Scientist: The site on this target is awkward. A strand alternates greasy and charged side chains, a nonpolar patch between helices lies beside it, and polar loops frame both. A binder has to bury the greasy parts without stranding the charges. The target is a FAS1-like dehydratase domain-containing protein from Paraburkholderia, perhaps only one domain of it.

Target sequence: MNAPPRIVRIGETFSATLGLSADSVKSFATLVNDLNPLHHDEAYAAQSRFGGLIASGTQPTAHFMALLATHFSTYAQPLGLEFDIKLKKAAHANDTLTITWHVRDAYWKPSLNGDLTRLEGTVVNQRGELALIGTSTILVMPKPEASVETPAGADAGTGTL

Starting binder, 84 residues: DDDDDDDDELSKKIRVDEDSLANAEDTDDVLVTVTFTASDDDDDDTATLTEEVTYPLKELQGGRFFIPTFKKFSQFQNQFEDAW

A model of the two together, with the target as the first chain:
Amino acid sequence: MNAPPRIVRIGETFSATLGLSADSVKSFATLVNDLNPLHHDEAYAAQSRFGGLIASGTQPTAHFMALLATHFSTYAQPLGLEFDIKLKKAAHANDTLTITWHVRDAYWKPSLNGDLTRLEGTVVNQRGELALIGTSTILVMPKPEASVETPAGADAGTGTL
Amino acid sequence: DDDDDDDDELSKKIRVDEDSLANAEDTDDVLVTVTFTASDDDDDDTATLTEEVTYPLKELQGGRFFIPTFKKFSQFQNQFEDAW
């Protein structure tokens, strides 16, 4: 029997959108040392089966994973423990991607001082096509005390929830 | 079979070992397993690369190890035709 979660809400859903500029596609592929001309050379990519510049598969993966940290860090201290990610369709330069995550389960794990949280998520393009699907396990820990630059600390008793 | 753009499948699995994480202090090593899988739709031809590495707990919290794993994933996928 698992203890109920203390921080995370089971059933929580969050999402974000992002546009993939051609410049960001080239820059990200360079960053991860993906030199495939499909991510760098627009003329080459136009002649391929994709018909245009496409992002490295690592780029939507990175944004997919990053949204978890961005979301949970607003009210907790997240640590990514597990990711299982499947690439389904190439993302094109100038696509708008929608990333969505759902909290499917969570329980308090005393030995890890946090909610062990299981999530399922997708990345979908502007045409509703599935680019990526995956699951994740995130350890969601209580936030440390607010810094002194926080106004007056008048709500110091609410700094960690 | 439909004319679908996702004929090939690439997957990436990253797993931090919970037992090594339990009671770990910031300088303690935590085991991380990274698995890359690639398959095509022609055959039951699946290639898998699994690596086990350790990182100090504080480095996992910084997220820095993901950049090296993305570089390794790119190298792995470049072994396959039509990979992206």

Colleague: Bear in mind that every structure and every binding outcome we discuss is computed, not measured. In the starting model, binder residues L10 to V16 form a strand that pairs with target strand L81 to L87. Binder F66, F70 and F73 on helix 2 cover the greasy patch around target V32, T58, A62 and M65, and W84 at the chain's end reaches target F50 and L87.

Scientist: Take helix 1 first. Is the L57H variant worth synthesizing if my goal is tighter predicted binding?

Colleague: Probably not; predicted binding looks about unchanged, so the parent stays. L57 only grazes target L79, and H57 has no reliably modelled contacts. With so little contact to begin with, there is probably little to lose.

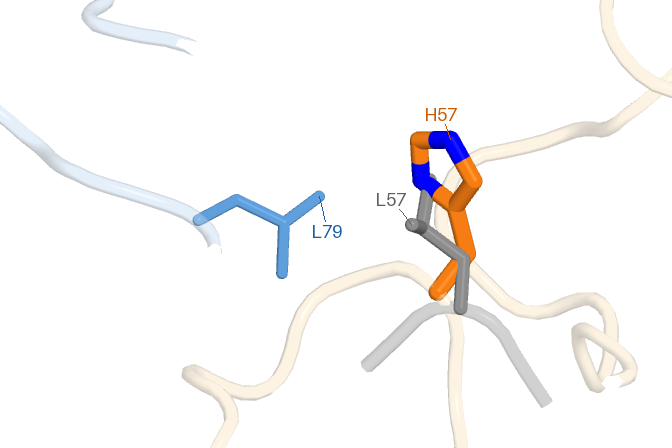
L57H in close-up, with the old side chain gray, the new one orange and target residue L79 blue, the variant laid onto the earlier design's pose. Throughout, dashed lines are the polar contacts of just the one model drawn; the text follows the consensus of the predictions, so the two can differ.

Scientist: Next, D6N+E9Q, near the start of the chain. Would that pair make a weaker binder of the target?

Colleague: Yes, a weaker binder by prediction, and the parent stays. Neither D6 nor E9 holds a steady target contact, but both replacements remove a negative charge near target lysines K86, K88 and K89. Lost electrostatic attraction is a plausible reason. The step can't say which replacement matters.

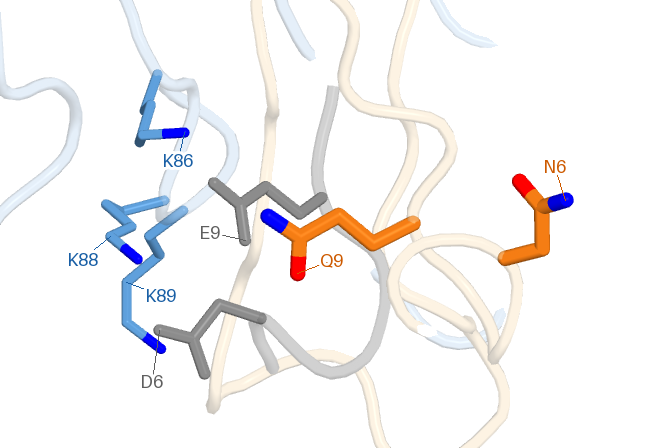
D6N and E9Q in close-up, with target residues K86, K88 and K89, the variant laid onto the earlier design's pose.

Scientist: Could N23D+Q61L, one in a loop and one on helix 1, cost the binder some of its grip?

Colleague: Yes, the grip is expected to loosen, so neither is kept. N23 has no steady contact, and Q61 just grazes target Q77 and L79. The contacts don't explain the loss, nor do they tell the two replacements apart.

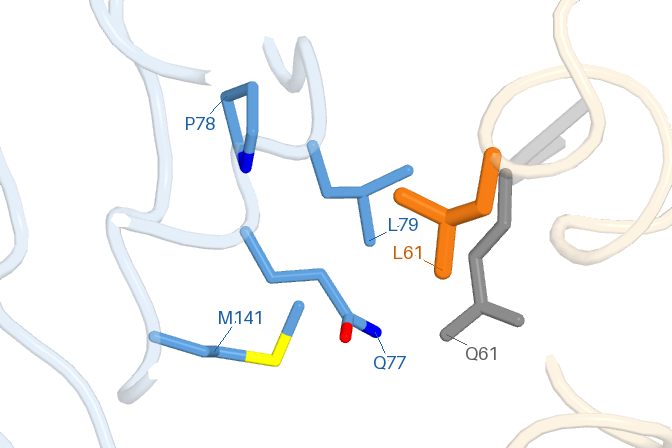
Q61L in close-up, with target residues Q77, P78, L79 and M141, the variant laid onto the earlier design's pose.

Scientist: Does A22K+Q61M+W84F hurt binding? That's a loop position, helix 1 and the last residue.

Colleague: No, it is predicted to help, and all three carry forward into a new parent. K22 now packs against target S111, where A22 only grazed it. M61 settles on target L79 and M141, a good match for a flexible, nonpolar side chain. F84 keeps W84's contacts with target F50, L87 and A90 but gives up those with I54, K88 and K89, along with a backbone hydrogen bond to G57. Binder K13 also gains a salt bridge to target D84. The predicted gain belongs to the trio, since nothing here separates them.

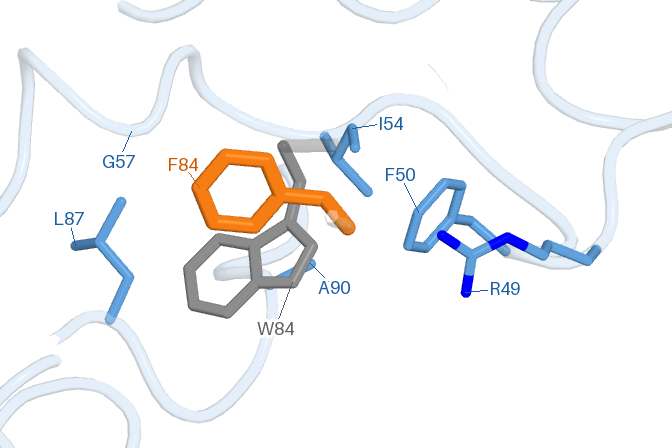
W84F in close-up, with target residues R49, F50, I54, G57, L87 and A90, the old binder laid onto the new pose.

Scientist: Is D5N, out in the leading acidic stretch, worth synthesizing for tighter predicted binding?

Colleague: No, it probably binds much worse, and the parent stands. D5 merely brushes target K88, and N5 has no reliable modelled position. Losing so slight a contact doesn't account for a drop this large.

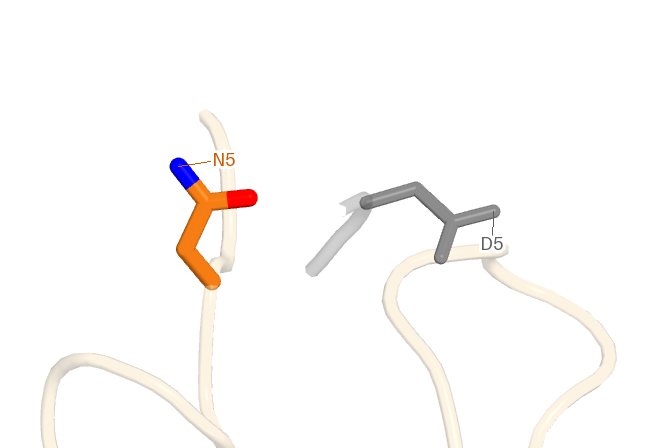
D5N in close-up, with no target residue near enough to be drawn, the variant laid onto the earlier design's pose.

Scientist: I'm wondering whether S74N+F84K, on helix 2 and at the chain's end, makes this a weaker binder.

Colleague: Yes, a far weaker one in the predictions, so both are dropped. S74 packs against target D34, while F84 sits against target F50, L87 and A90. Swapping that aromatic ring for a charged lysine in mostly nonpolar surroundings is a likely cause, though S74N could share the blame.

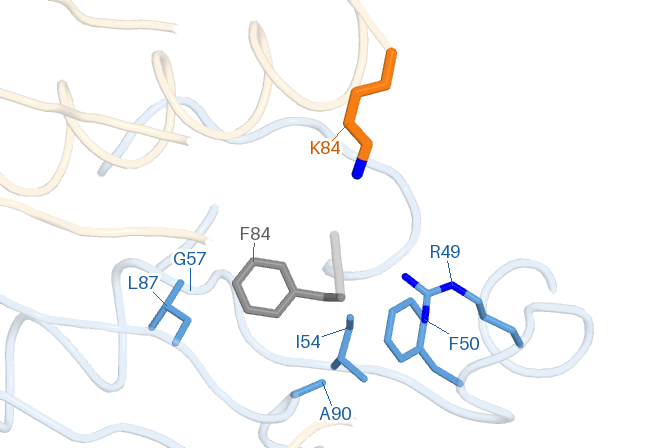
F84K in close-up, with target residues R49, F50, I54, G57, L87 and A90, the variant laid onto the earlier design's pose.

Scientist: Could E51I, on strand 3, cost the binder some grip?

Colleague: Yes, the predicted grip loosens a great deal, and E51 stays. Yet E51 has no steady contact with the target, so the interface offers no explanation.

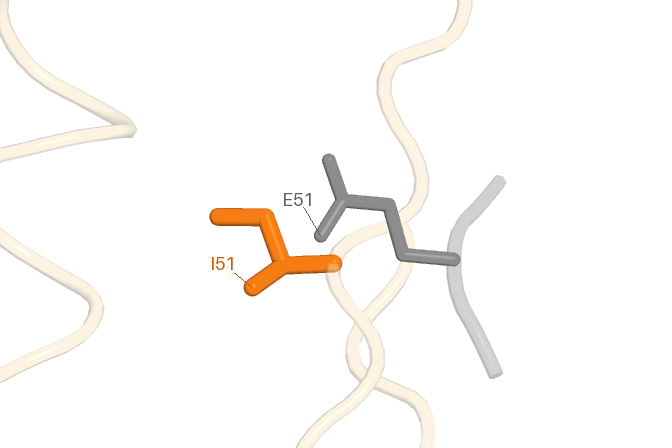
E51I in close-up, with no target residue near enough to be drawn, the variant laid onto the earlier design's pose.

Scientist: Does K22F+F73S hurt binding? One is in the loop, the other on helix 2.

Colleague: Yes, badly, according to the model, and the parent keeps K22 and F73. K22 packs on target S111, and F73 covers target T58 and L87. Serine is probably too small and polar to replace that phenylalanine, but the loss can't be pinned on F73S alone.

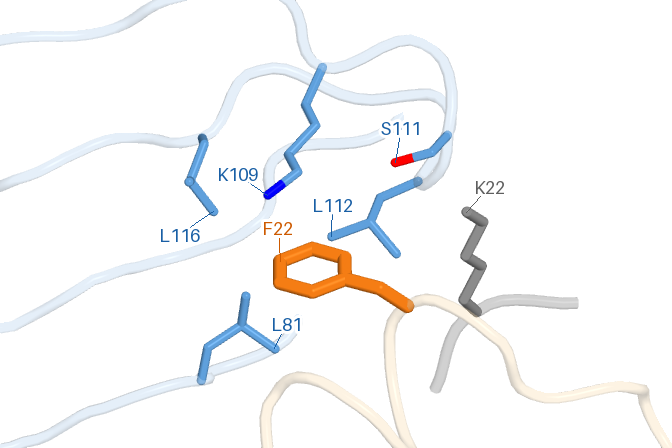
K22F in close-up, with target residues L81, K109, S111, L112 and L116, the variant laid onto the earlier design's pose.

Scientist: Is the D5N+S74A variant worth synthesizing if I want tighter predicted binding?

Colleague: Yes, likely worth it: it is predicted to bind better, and both replacements join the parent. A74 still packs on target D34, D5's faint touch on K88 disappears, and K22 loosens from S111. Those contacts don't explain a gain. The comparison does help, though: D5N alone, on this same parent, was predicted to be far worse, so S74A appears to be what turns the result around, at least alongside N5.

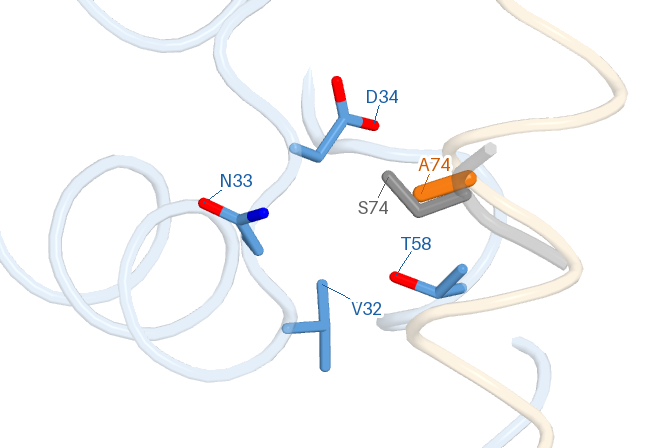
S74A in close-up, with target residues V32, N33, D34 and T58.

Scientist: Would D6E+I14P, the second of them in the pairing strand, make a weaker binder?

Colleague: Not weaker, just about equivalent by prediction, so the parent is unchanged. The contacts move a lot, however. I14 packs on target M65 and F83 and makes a backbone hydrogen bond to F83; P14 has no steady contact, and proline lacks the backbone N–H. The pose shifts, and binder L10 and S11 lose their contacts with target L87 and K86. Binder V30 and V32 gain new ones on target L79, G80 and L81, which may offset the loss.

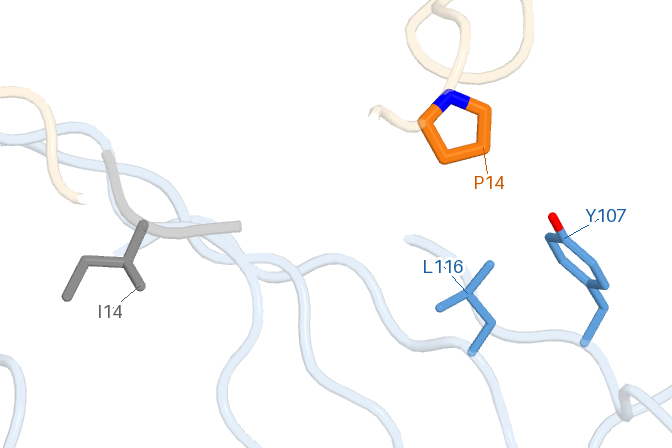
I14P in close-up, with target residues Y107 and L116, the old binder laid onto the new pose.

Scientist: Could K22V cost the binder some of its grip?

Colleague: Yes, the grip is predicted to loosen severely, so K22 remains. Lysine and valine both just skim target S111 and L112, so the contacts don't show why. What clearly goes is lysine's positive charge and its length, and either might matter.

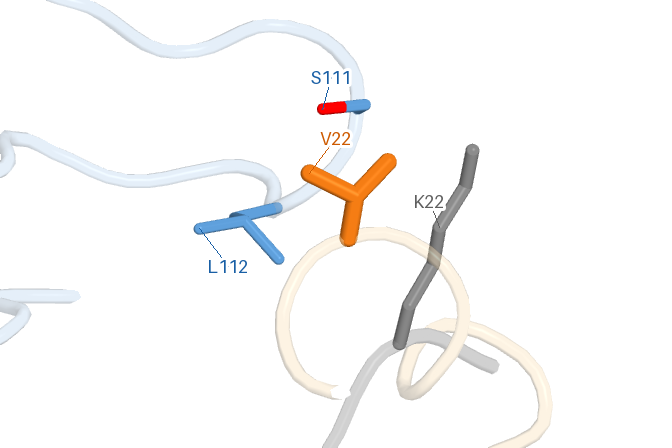
K22V in close-up, with target residues S111 and L112.

Scientist: Does Q77I, on helix 2, hurt binding?

Colleague: No, predicted binding is essentially unchanged, and the parent keeps Q77. The glutamine grazes target D34, S56, G57 and L87; the isoleucine grazes T58 and L87. One set of weak touches replaces another, which fits a neutral result.

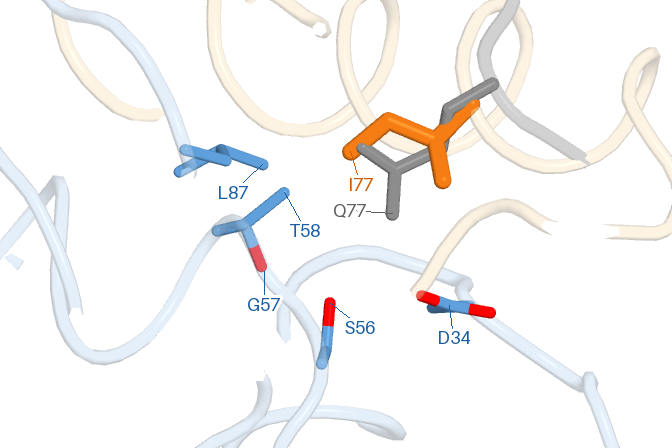
Q77I in close-up, with target residues D34, S56, G57, T58 and L87.

Scientist: Is D6R, which reverses a charge in the leading loop, worth synthesizing?

Colleague: Probably not; the model puts it level with the parent, which stays. D6 has no steady contact, and R6 only skims target L87 and K88. The side chain is probably too loosely engaged for its charge to count for much.

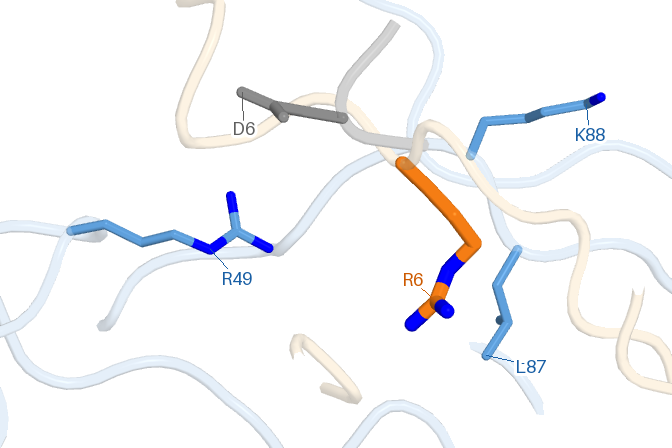
D6R in close-up, with target residues R49, L87 and K88.

Scientist: And K12L, in the middle of the pairing strand: does it make a weaker binder?

Colleague: Not weaker; far stronger, by prediction, and L12 enters the parent. The backbone hydrogen bond to target I85 is there before and after. Elsewhere, binder R15 now packs on target E82, and binder M61 lets go of target Q77. Such small shifts don't fully explain so large a gain, but a nonpolar leucine may simply suit the neighbourhood of I85 better than a charged lysine.

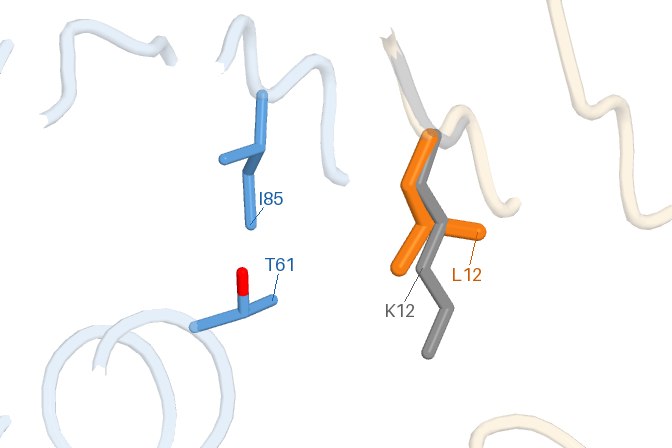
K12L in close-up, with target residues T61 and I85.

Scientist: Could L60M, on helix 1, cost some grip?

Colleague: No, the predicted grip stays about as before, and the parent keeps L60. M60 packs on target L79, which L60 only grazes, but binder R15 loses its salt bridge to target E82. The two changes may cancel.

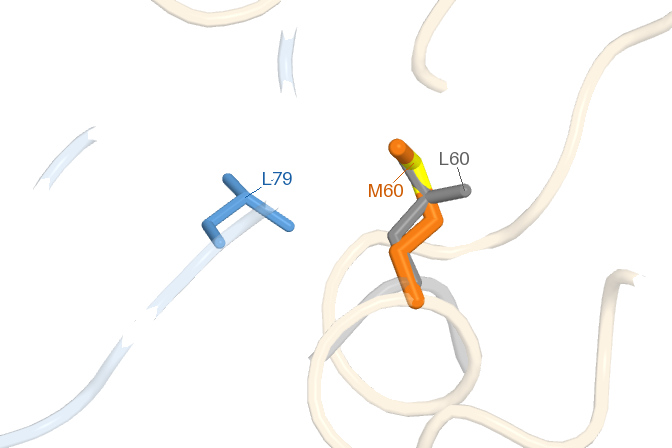
L60M in close-up, with target residue L79.

Scientist: Does S11V+F70I hurt binding? That's the pairing strand plus helix 2.

Colleague: No, binding is predicted to be about the same, so neither is adopted. V11 still packs on target K86. I70 keeps target V32, T58 and A62 but loses T61 and M65, as a smaller side chain might. Binder L60 and F66 pick up contacts with target L79 and A62, perhaps making up the difference.

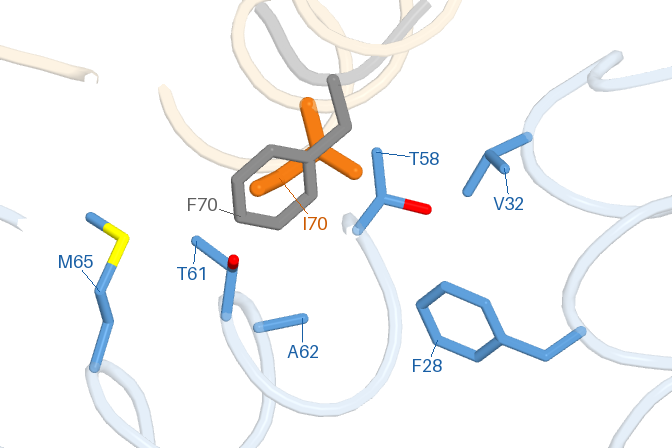
F70I in close-up, with target residues F28, V32, T58, T61, A62 and M65.

Scientist: So which design stands at the end?

Colleague: The parent carrying D5N, K12L, A22K, Q61M, S74A and W84F. It is predicted to bind far better than the starting design, with a confidently modelled interface.

Final binder: DDDDNDDDELSLKIRVDEDSLKNAEDTDDVLVTVTFTASDDDDDDTATLTEEVTYPLKELMGGRFFIPTFKKFAQFQNQFEDAF

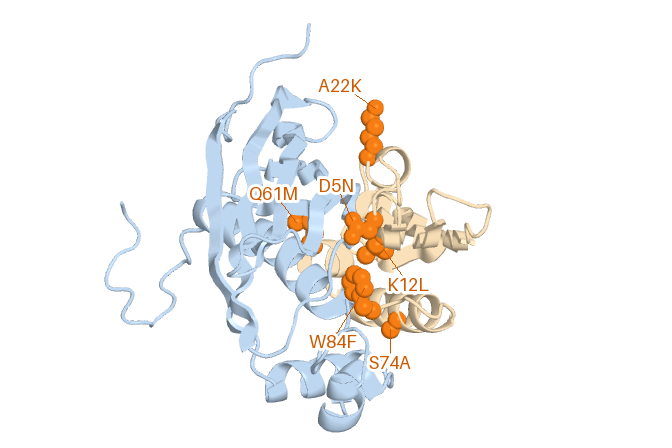
The whole final complex, target pale blue and binder pale orange, with the side chains that differ from the start as orange spheres.

Scientist: Then what does this target want from a binder?

Colleague: The predictions favor a strand, L10 to V16, paired with the target's L81 to L87. Leucine at 12 is the clearest single predicted gain. Around it, charges meet their opposites: binder E9 with target K86, R15 with E82, and E18 with K109. Keeping E9 is sensible, though its loss was only tested together with D6N.

Helix 2 should stay nonpolar where it meets the greasy patch. F66, F70 and F73 do that work; isoleucine at 70 looks tolerable alongside S11V, while serine at 73 appears in a pair that is predicted to fail badly. At 74, small alanine looks favorable, at least with N5. At 84 an aromatic fits, and lysine is suspect, though it was tested only with S74N. Methionine at 61 packs well, but its share of the trio's predicted gain is unknown.

Keep lysine at 22, since valine alone is predicted to be far worse, and keep E51, even though the contacts explain neither. Avoid D5N without S74A. Positions 57, 60 and 77 look tolerant, as does 6 toward arginine, so the predictions give little reason to expect improvement from changes there.